A minibinder against a Thoeris anti-defense 2-like protein

The target is a Thoeris anti-defense 2-like domain-containing protein from the Herelleviridae family of bacteriophages, possibly just one domain of it. Its site combines helical patches with strand residues and neighboring loops.

Target sequence: MTFNEALQELLKGKKVRRVKWAIKEDYITLATSGYVVWNDSKCFTPNTDDITGDWEEYHSLKSGSRFVKDGQIYRVVSVTPSRVSASPSRWSLINVDDWYAVYGELTSDGLIDIIRDKGFKKLD

Starting binder, 91 residues: MSKYKSFDEAIEQGKKLLKRLKKKEGPENGLTQIFERMLTGFIKEKEENPDDPEIQKELLNDFNKGSFLVFYSLGELSEEEYDKLIEALKN

This is the structural model for those sequences.
């Protein structure tokens, strides 16, 4: 989406980010103060690269979130890594009809990339 | 284009700038609405934090950045002028 479309999403209370930002957890939002801020609440000011660049909605990973692809409904689930209890959070995308995992133990970045790149749409 | 040096100047000029932005881009344009919220929040923060100079300096700096974005959108700053002004306001 364009920068102006991203501003409209901010006004709806959505989180947005540059497609090109390397850190997948980086996003901006509209604070109650009226300022546009990073996820750490630091003020965001676009440069002209940001204004002319490509934007997308940021989707927070949440256990139970539902997505649709090709008429099939999927659910995000938090998984315990098979070996290490202190590991970072891992995620799976489960088909709700057969309960098979379409993707295994994904990092947060891996799941965000799959949702975006494989054409999943958020239901809720 | 020079930055605003006081809250009263910033509020006065911000209100004028918002009127110009509404005229050019319309009241429902995303930048118009964001700047209106920013101006409203700026006025509120002045009323609630009159005595903290560090907070006031930061608020004024952030409002100047928002104003430069609007000047750029209105065609009163070139891309190079705008990017230099925003870069100069980073820490």
């Amino acid at each position: 989406m364009t920068f102006n479309e991203a501003l409209q999403e901010l006004l709806k209370g959505k989180k947005v980010r540059r497609v090109k930002w390397a850190i997948k957890e980086d996003y901006i939002t509209l604070a109650t103060s009226g300022y546009v801020v990073w996820n750490d609440s630091k003020c965001f000011t676009p440069n002209t690269d940001d204004i002319t660049g490509d934007w997308e909605e940021y989707h927070s990973l949440k256990s139970g979130s539902r997505f649709v692809k090709d008429g099939q409904i999927y659910r995000v689930v938090s998984v315990t890594p098979s070996r290490v209890s202190a590991s970072p959070s891992r995620w799976s995308l489960i088909n709700v009809d057969d309960w098979y995992a379409v993707y295994g133990e994904l990092t947060s970045d891996g799941l965000i990339d799959i949702i975006r790149d494989k054409g999943f749409k958020k239901l809720d | 284009m020079s930055k605003y040096k006081s809250f009263d100047e910033a509020i006065e000029q911000g209100k004028k700038l918002l009127k110009r932005l509404k005229k050019k881009e319309g009241p429902e344009n995303g930048l118009t609405q964001i700047f209106e919220r920013m101006l409203t929040g700026f006025i509120k923060e002045k009323e609630e934090n009159p005595d903290d100079p560090e907070i006031q300096k930061e608020l004024l700096n952030d409002f100047n950045k928002g104003s430069f974005l609007v000047f750029y959108s209105l065609g009163e700053l070139s891309e190079e002028e705008y990017d230099k002004l925003i870069e100069a306001l980073k820490n």

The binder's second helix lies against target Leu7, Leu11, Leu30 and Tyr35, while its third and fourth cover the stretch from target Thr45 to Ile51. All structures and binding outcomes here come from computation, and none has been measured. Each variant is built on the working design, the best so far, and compared with it. Edits always refer to the binder.

The first variant is Gly30Ala/Leu69Glu/Tyr72Thr. Gly30 grazes the target helix around Leu7, Leu69 packs against target Pro46 and Ile51, and Tyr72 against target Thr48 and Ile51. The predicted effect is strongly negative, with no reliable binding mode. A buried carboxylate and a lost ring would both plausibly spoil the nonpolar cover over target Ile51.

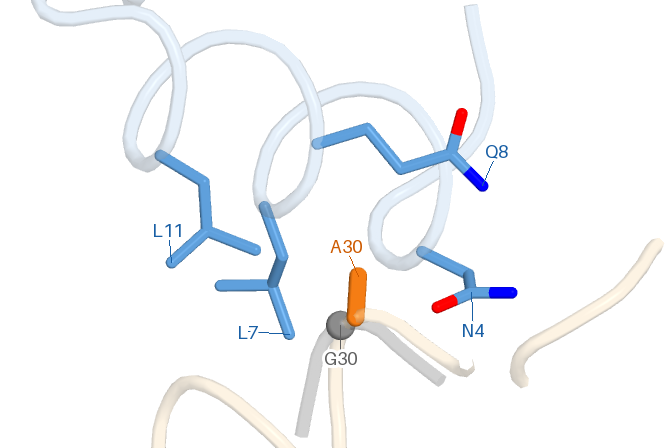
Gly30Ala beside target Asn4, Leu7, Gln8 and Leu11, with the old side chain gray, the new one orange and target residues blue. Each close-up shows one of several predicted models, with close polar atoms joined by dashes; only those that persist from model to model count as bonds in the text.

In Ile34Leu/Asp83Glu, the isoleucine sits among target Leu7, Leu11, Leu30 and Val36, and the aspartate hydrogen-bonds to target Thr48, including its backbone. The pair is predicted to weaken binding. Glu83 keeps those bonds, but Leu34 lets go of target Leu11 and Leu30. Binder residues 29 to 31 gain contacts with target Asn4 and Leu7, apparently too little to compensate. Leucine's different branching may fit this hydrophobic patch less well.

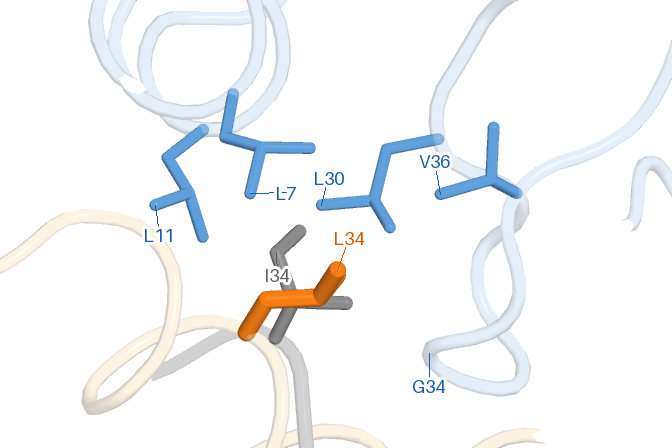
Ile34Leu with target Leu7, Leu11, Leu30 and Val36.

Arg37Ser/Met38Val/Lys65Tyr replaces residues lying on target Leu11 and Leu30, on Tyr35, and on Thr45, respectively. It is expected to hurt badly, and the complex cannot be modelled with confidence. Serine and valine probably lack the reach of the originals, and both are poorer helix formers.

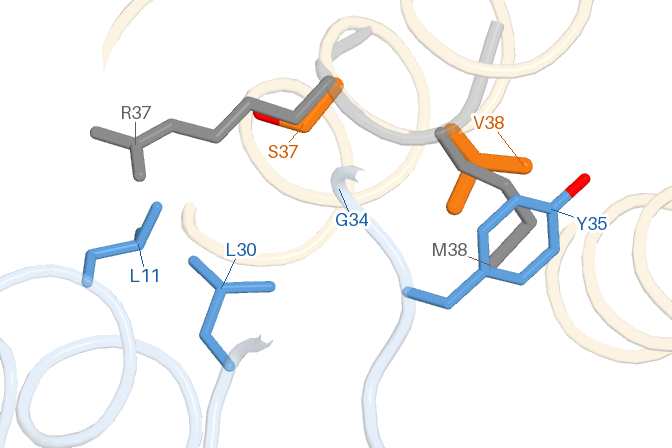
Arg37Ser and Met38Val near target Leu11, Leu30, Gly34 and Tyr35.

Gly41Val/Asp62Ile alters a glycine just brushing target Ser33 and an aspartate against target Tyr35 and Cys43. It is predicted to be very harmful, leaving no credible placement. Either rigid, branched side chain could crowd this part of the site.

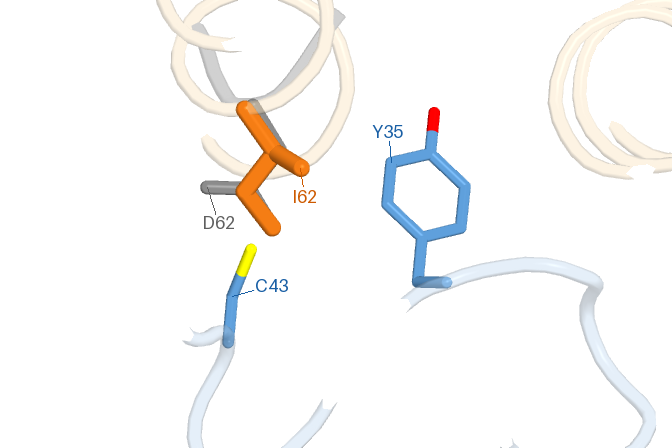
Asp62Ile beside target Tyr35 and Cys43.

Gly30Lys/Tyr82Ala pairs the glycine facing target Leu7 with a tyrosine that hydrogen-bonds to the backbone of target Pro46 and rests on Asn47 and Thr48. Predicted binding is far weaker, and the orientation is uncertain. Alanine can supply neither the ring nor the hydroxyl, and lysine may be too long for its space.

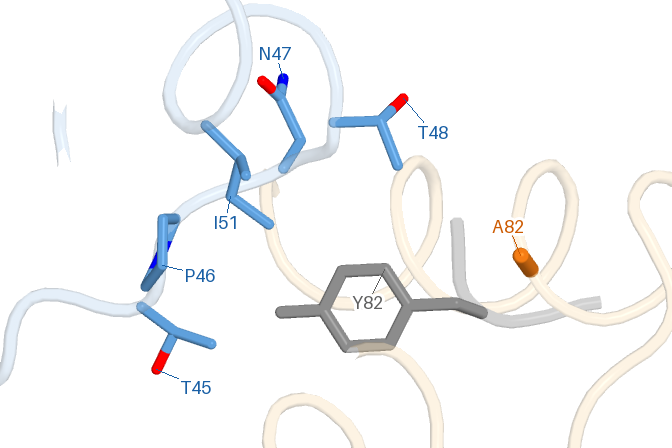
Tyr82Ala against the target stretch from Thr45 to Thr48, with Ile51.

Gly30Pro/Met38Gln changes the same lightly touching glycine and the methionine on target Tyr35. The predicted effect is positive, and this becomes the working design. Pro30 packs against target Asn4, Leu7 and Gln8, while Gln38 stays on Tyr35, also meets Gly34 and hydrogen-bonds to its backbone. Binder Glu28 loses its backbone bond to target Gln8, Ile34 leaves target Val36, and Arg37 leaves target Leu11. Proline suits the start of a helix and adds compact nonpolar surface, and glutamine offers a polar tip at about methionine's length. Either or both could account for the gain.

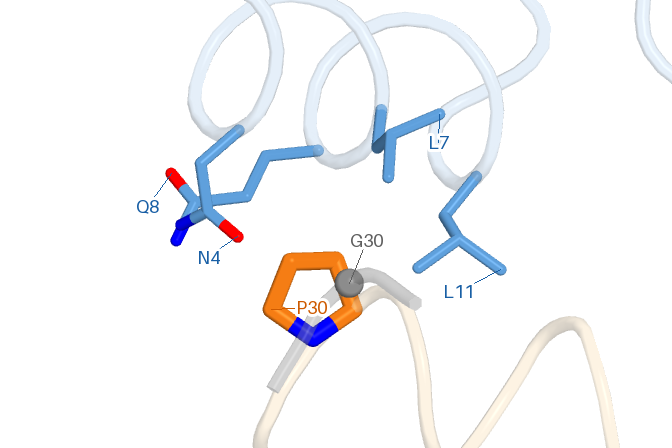
Gly30Pro facing target Asn4, Leu7, Gln8 and Leu11.

Asn29Ala/Pro30Phe/Leu69Met edits that proline, the loop residue before it that skims target Asn4, and the leucine on target Pro46 and Ile51. It is predicted to weaken binding sharply, with no trustworthy complex. Phenylalanine may be too bulky where proline fits, though the other edits could contribute.

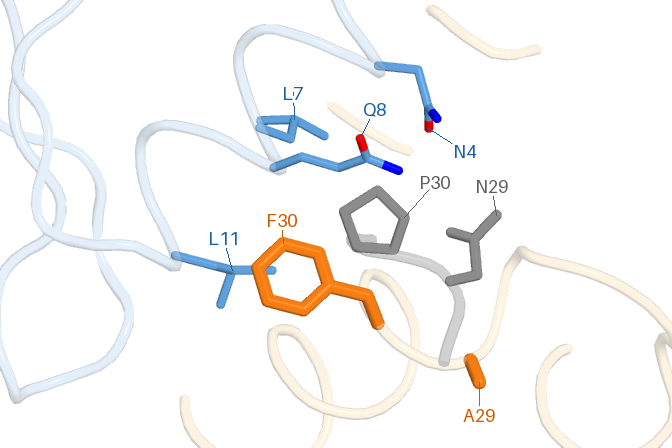
Pro30Phe and Asn29Ala near target Asn4, Leu7, Gln8 and Leu11.

In Leu31Thr/Ile34Phe/Phe63Val, Leu31 barely reaches target Leu7, Ile34 lies on target Leu7, Leu11 and Leu30, and Phe63 bonds through its backbone to target Tyr35. The combination is expected to hurt greatly, and the binder finds no definite seat. A ring may overfill the leucine patch, while the smaller residues may loosen the binder's own packing.

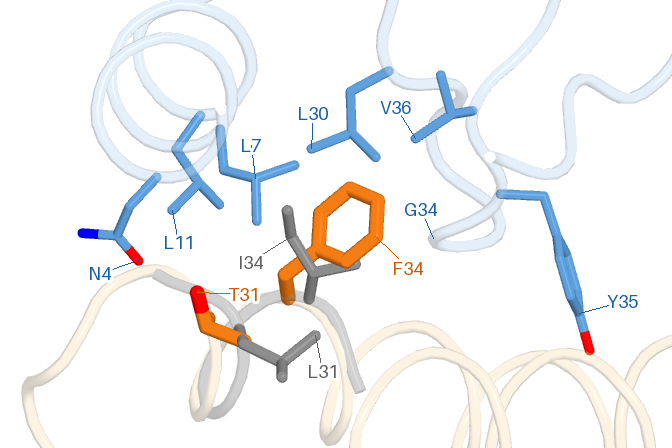
Ile34Phe and Leu31Thr with target Leu7, Leu11, Leu30 and Tyr35.

Pro30Leu/Gln38Arg/Asp62Phe replaces the proline on the target helix, the glutamine bonded to target Gly34, and the aspartate on target Tyr35. The predicted effect is heavily negative, and no convincing arrangement emerges. Every replacement is larger, so crowding is a reasonable guess.

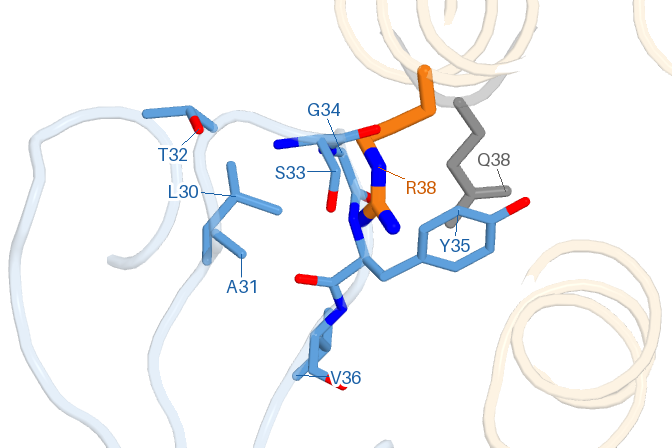
Gln38Arg beside target residues Leu30 through Val36.

Asn29Asp/Arg37Lys involves the asparagine skimming target Asn4 and the arginine, which now lies on target Gly34. It is predicted to be harmless but no improvement, and is not kept. Asp29 still skims Asn4, and Lys37 settles on target Leu11 and Leu30. A long, flexible basic residue of either kind seems to serve here.

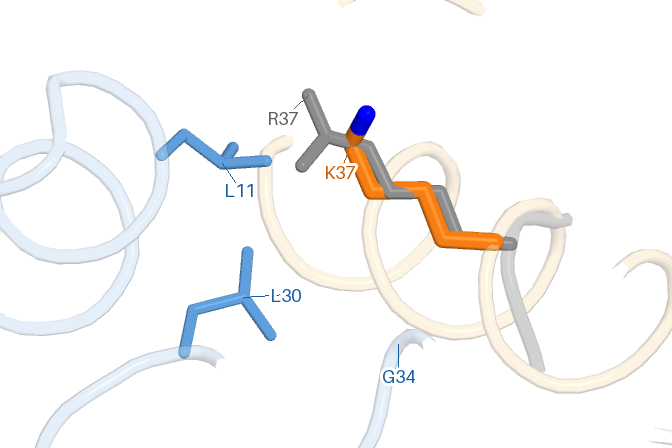
Arg37Lys near target Leu11, Leu30 and Gly34.

Ile34Thr/Asp62Trp/Asp83Glu acts on the contacts with the target's leucine patch, Tyr35 and Thr48, respectively. It is predicted to be severely harmful, with no dependable docking. Threonine brings a hydroxyl to a greasy surface, and tryptophan may not fit. Glu83 kept its bonds earlier, making it a less obvious suspect.

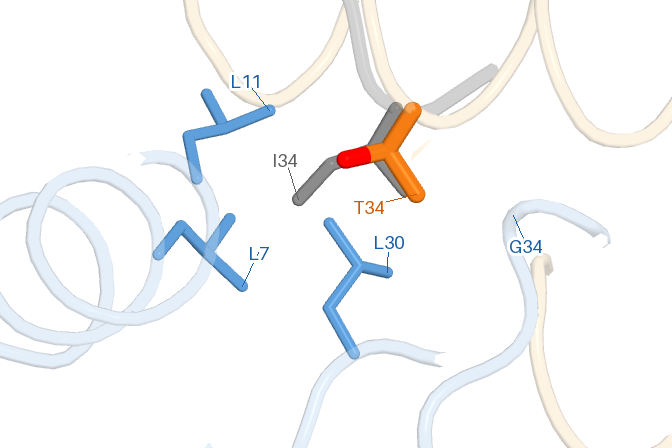
Ile34Thr among target Leu7, Leu11, Leu30 and Gly34.

Glu25Gln/Gly41Asn/Asn91Gln changes three residues that have no persistent contact with the target. It is predicted to strengthen binding, and all three edits enter the working design. Asn41 now packs against target Ser33, while both glutamines stay out of the interface. A small polar side chain beside a polar loop is an appealing explanation, but removing the charge at position 25 or altering the terminus could also matter.

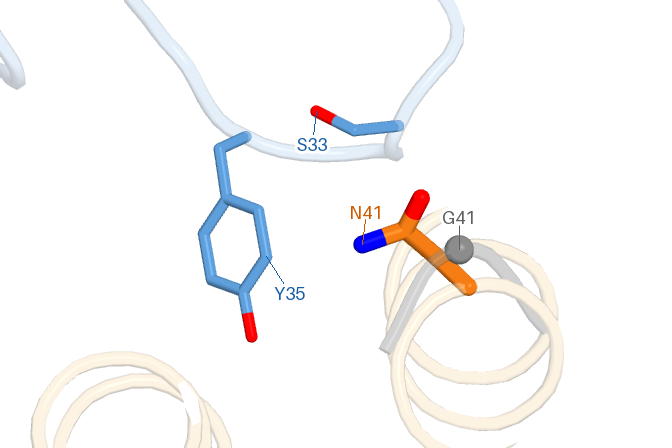
Gly41Asn near target Ser33 and Tyr35.

In Gln33Glu/Phe63Tyr/Ile86Phe, Gln33 rests on target Leu11, the Phe63 backbone bonds to target Tyr35, and Ile86 rests on target Thr45. The predicted effect is strongly negative. All these contacts persist, so they do not explain the loss. A charge beside leucine or strain from the larger side chains is possible.

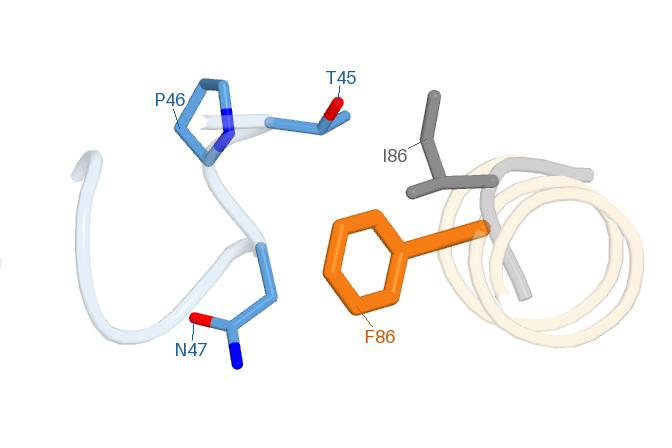
Ile86Phe with target Thr45, Pro46 and Asn47.

Lys46Ala/Glu79Ala trims a lysine outside the interface and a glutamate that hydrogen-bonds to target Thr48 and lies against it. The predicted effect is neutral, and the working design stands. Ala79 still touches Thr48 without the bond, which suggests that this bond is dispensable, perhaps because water can replace it.

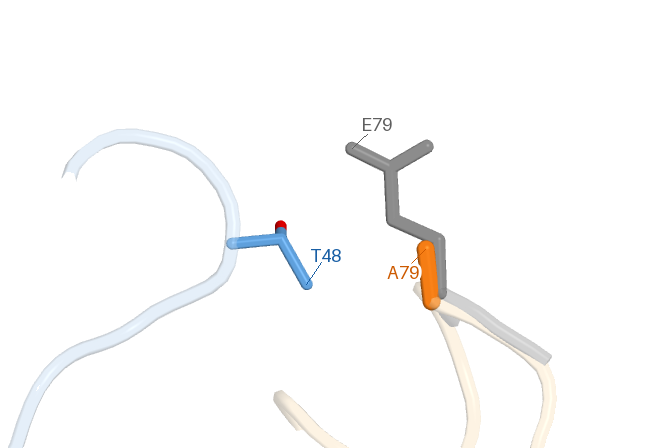
Glu79Ala beside target Thr48.

Arg37Lys/Lys46Ala/Pro50Lys combines the arginine on target Gly34 with two positions that make no lasting target contact. Predicted binding is about unchanged, and nothing is carried forward. Lys37 stays on Gly34 this time and the others remain clear of the target, so the interface has little reason to respond.

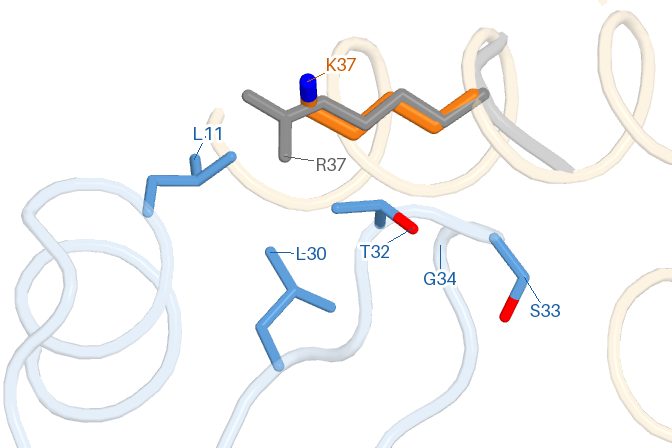
Arg37Lys with target Leu11, Leu30 and the Thr32 to Gly34 segment.

In Lys65Val/Tyr72Gln/Tyr82Phe, Lys65 lies on target Thr45 and both tyrosines on target Thr48 and Ile51, with Tyr82 also touching Asn47 and bonding to the Pro46 backbone. The variant is expected to hurt substantially. The binder shifts: Val65 moves to target Cys43, Gln72 only grazes target Pro46 and Ile51, and Phe82 disengages. Binder Arg37, Leu69 and Glu79 lose packing too. One tyrosine's hydroxyl and the other's ring may together hold the binder in register.

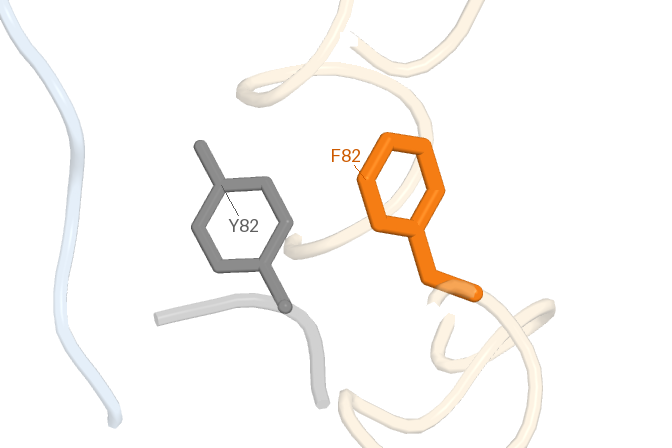
Tyr82Phe, with no target residue near enough to be drawn.

Glu54Lys/Glu79Ala reverses a charge away from the interface and again removes the glutamate bonded to target Thr48. It is predicted to be harmless, with no gain, and is set aside. Lys54 makes no steady contact and Ala79 still packs on Thr48, further evidence that this carboxylate is optional.

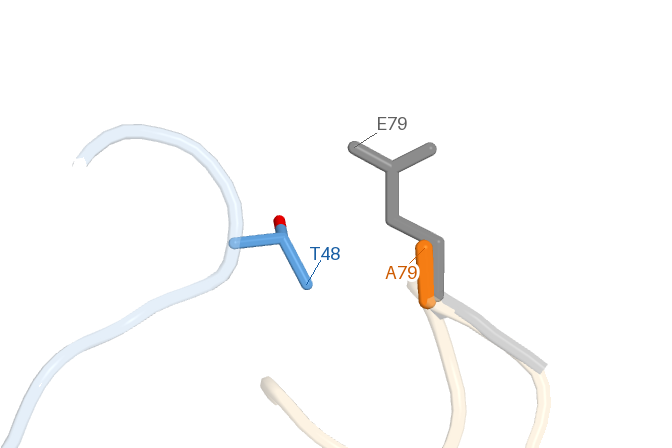
Glu79Ala next to target Thr48.

Leu31Gln/Asp83Tyr replaces the leucine, now packed on target Leu7, and the aspartate hydrogen-bonded to target Thr48. The predicted loss of binding is large. Gln31 merely brushes target Asn4 and Leu7, and Tyr83 makes no lasting contact. A carboxylate is well suited to accept bonds from a threonine's backbone amide and hydroxyl, which tyrosine probably cannot imitate, and the lost leucine packing may add to the cost.

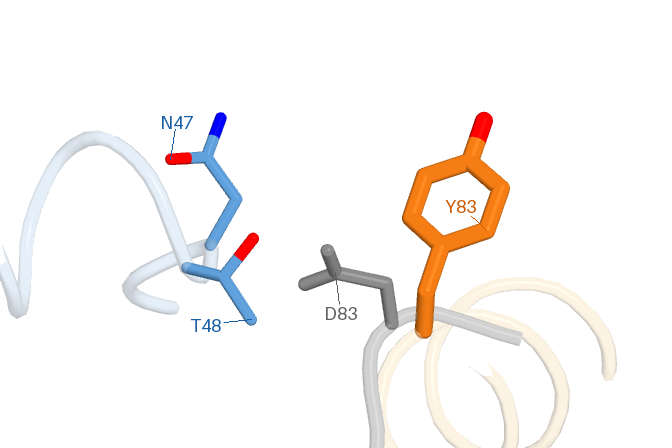
Asp83Tyr near target Asn47 and Thr48.

Arg37Lys/Phe63Ala/Glu79Leu edits residues that meet target Gly34, Tyr35 and Thr48, respectively. It is predicted to be very harmful. Lys37 holds its contact, but Ala63 loses the backbone bond and hardly reaches Tyr35. Leu79 packs on target Thr48 and Ile51, while binder Tyr72 and Tyr82 come off Thr48. Since Lys37 was tolerated before, the likelier causes are a cavity left by the phenylalanine or leucine displacing the tyrosines.

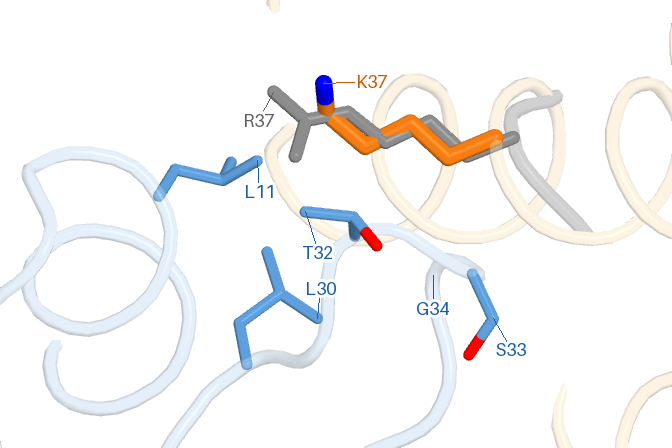
Arg37Lys alongside target Leu11, Leu30, Thr32, Ser33 and Gly34.

The best design overall carries Glu25Gln/Gly30Pro/Met38Gln/Gly41Asn/Asn91Gln. It is predicted to bind far better than the starting binder, with a confidently modelled interface.

Final sequence: MSKYKSFDEAIEQGKKLLKRLKKKQGPENPLTQIFERQLTNFIKEKEENPDDPEIQKELLNDFNKGSFLVFYSLGELSEEEYDKLIEALKQ

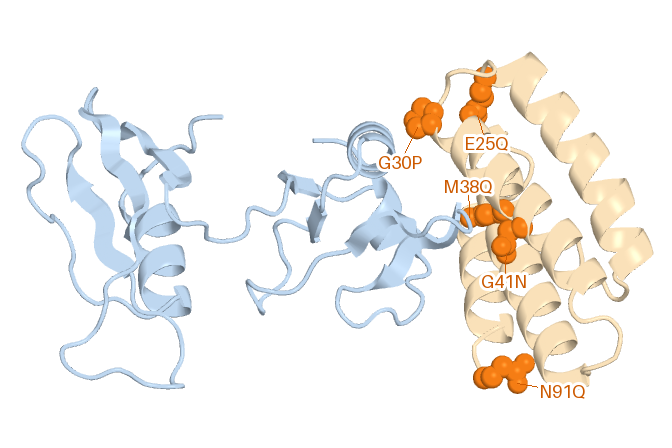
The final complex, with the target pale blue, the binder pale orange and side chains that differ from the start as orange spheres.

Because the edits came in groups, preferences at single positions are inferences. Against the target's Leu7, Leu11 and Leu30 patch and the helix around it, the predictions favor compact nonpolar binder residues: proline at 30, leucine at 31 and isoleucine at 34. Along target Ser33 to Tyr35 they favor neutral amides, Gln38 reaching the backbone and Asn41 beside the loop, with Asp62 and Phe63 retained. From target Thr45 to Ile51 they favor Leu69, Tyr72 and Ile86 for packing, and Tyr82 and a carboxylate at 83 for hydrogen bonds to the exposed backbone.

Binder position 37 appears to accept arginine or lysine, and 79 glutamate or alanine. The predictions argue against long or bulky side chains at 30 and 62, replacing Ile34 or Phe63, putting polar groups into the nonpolar contacts, and giving up the tyrosines or the carboxylate at 83 around target Thr48.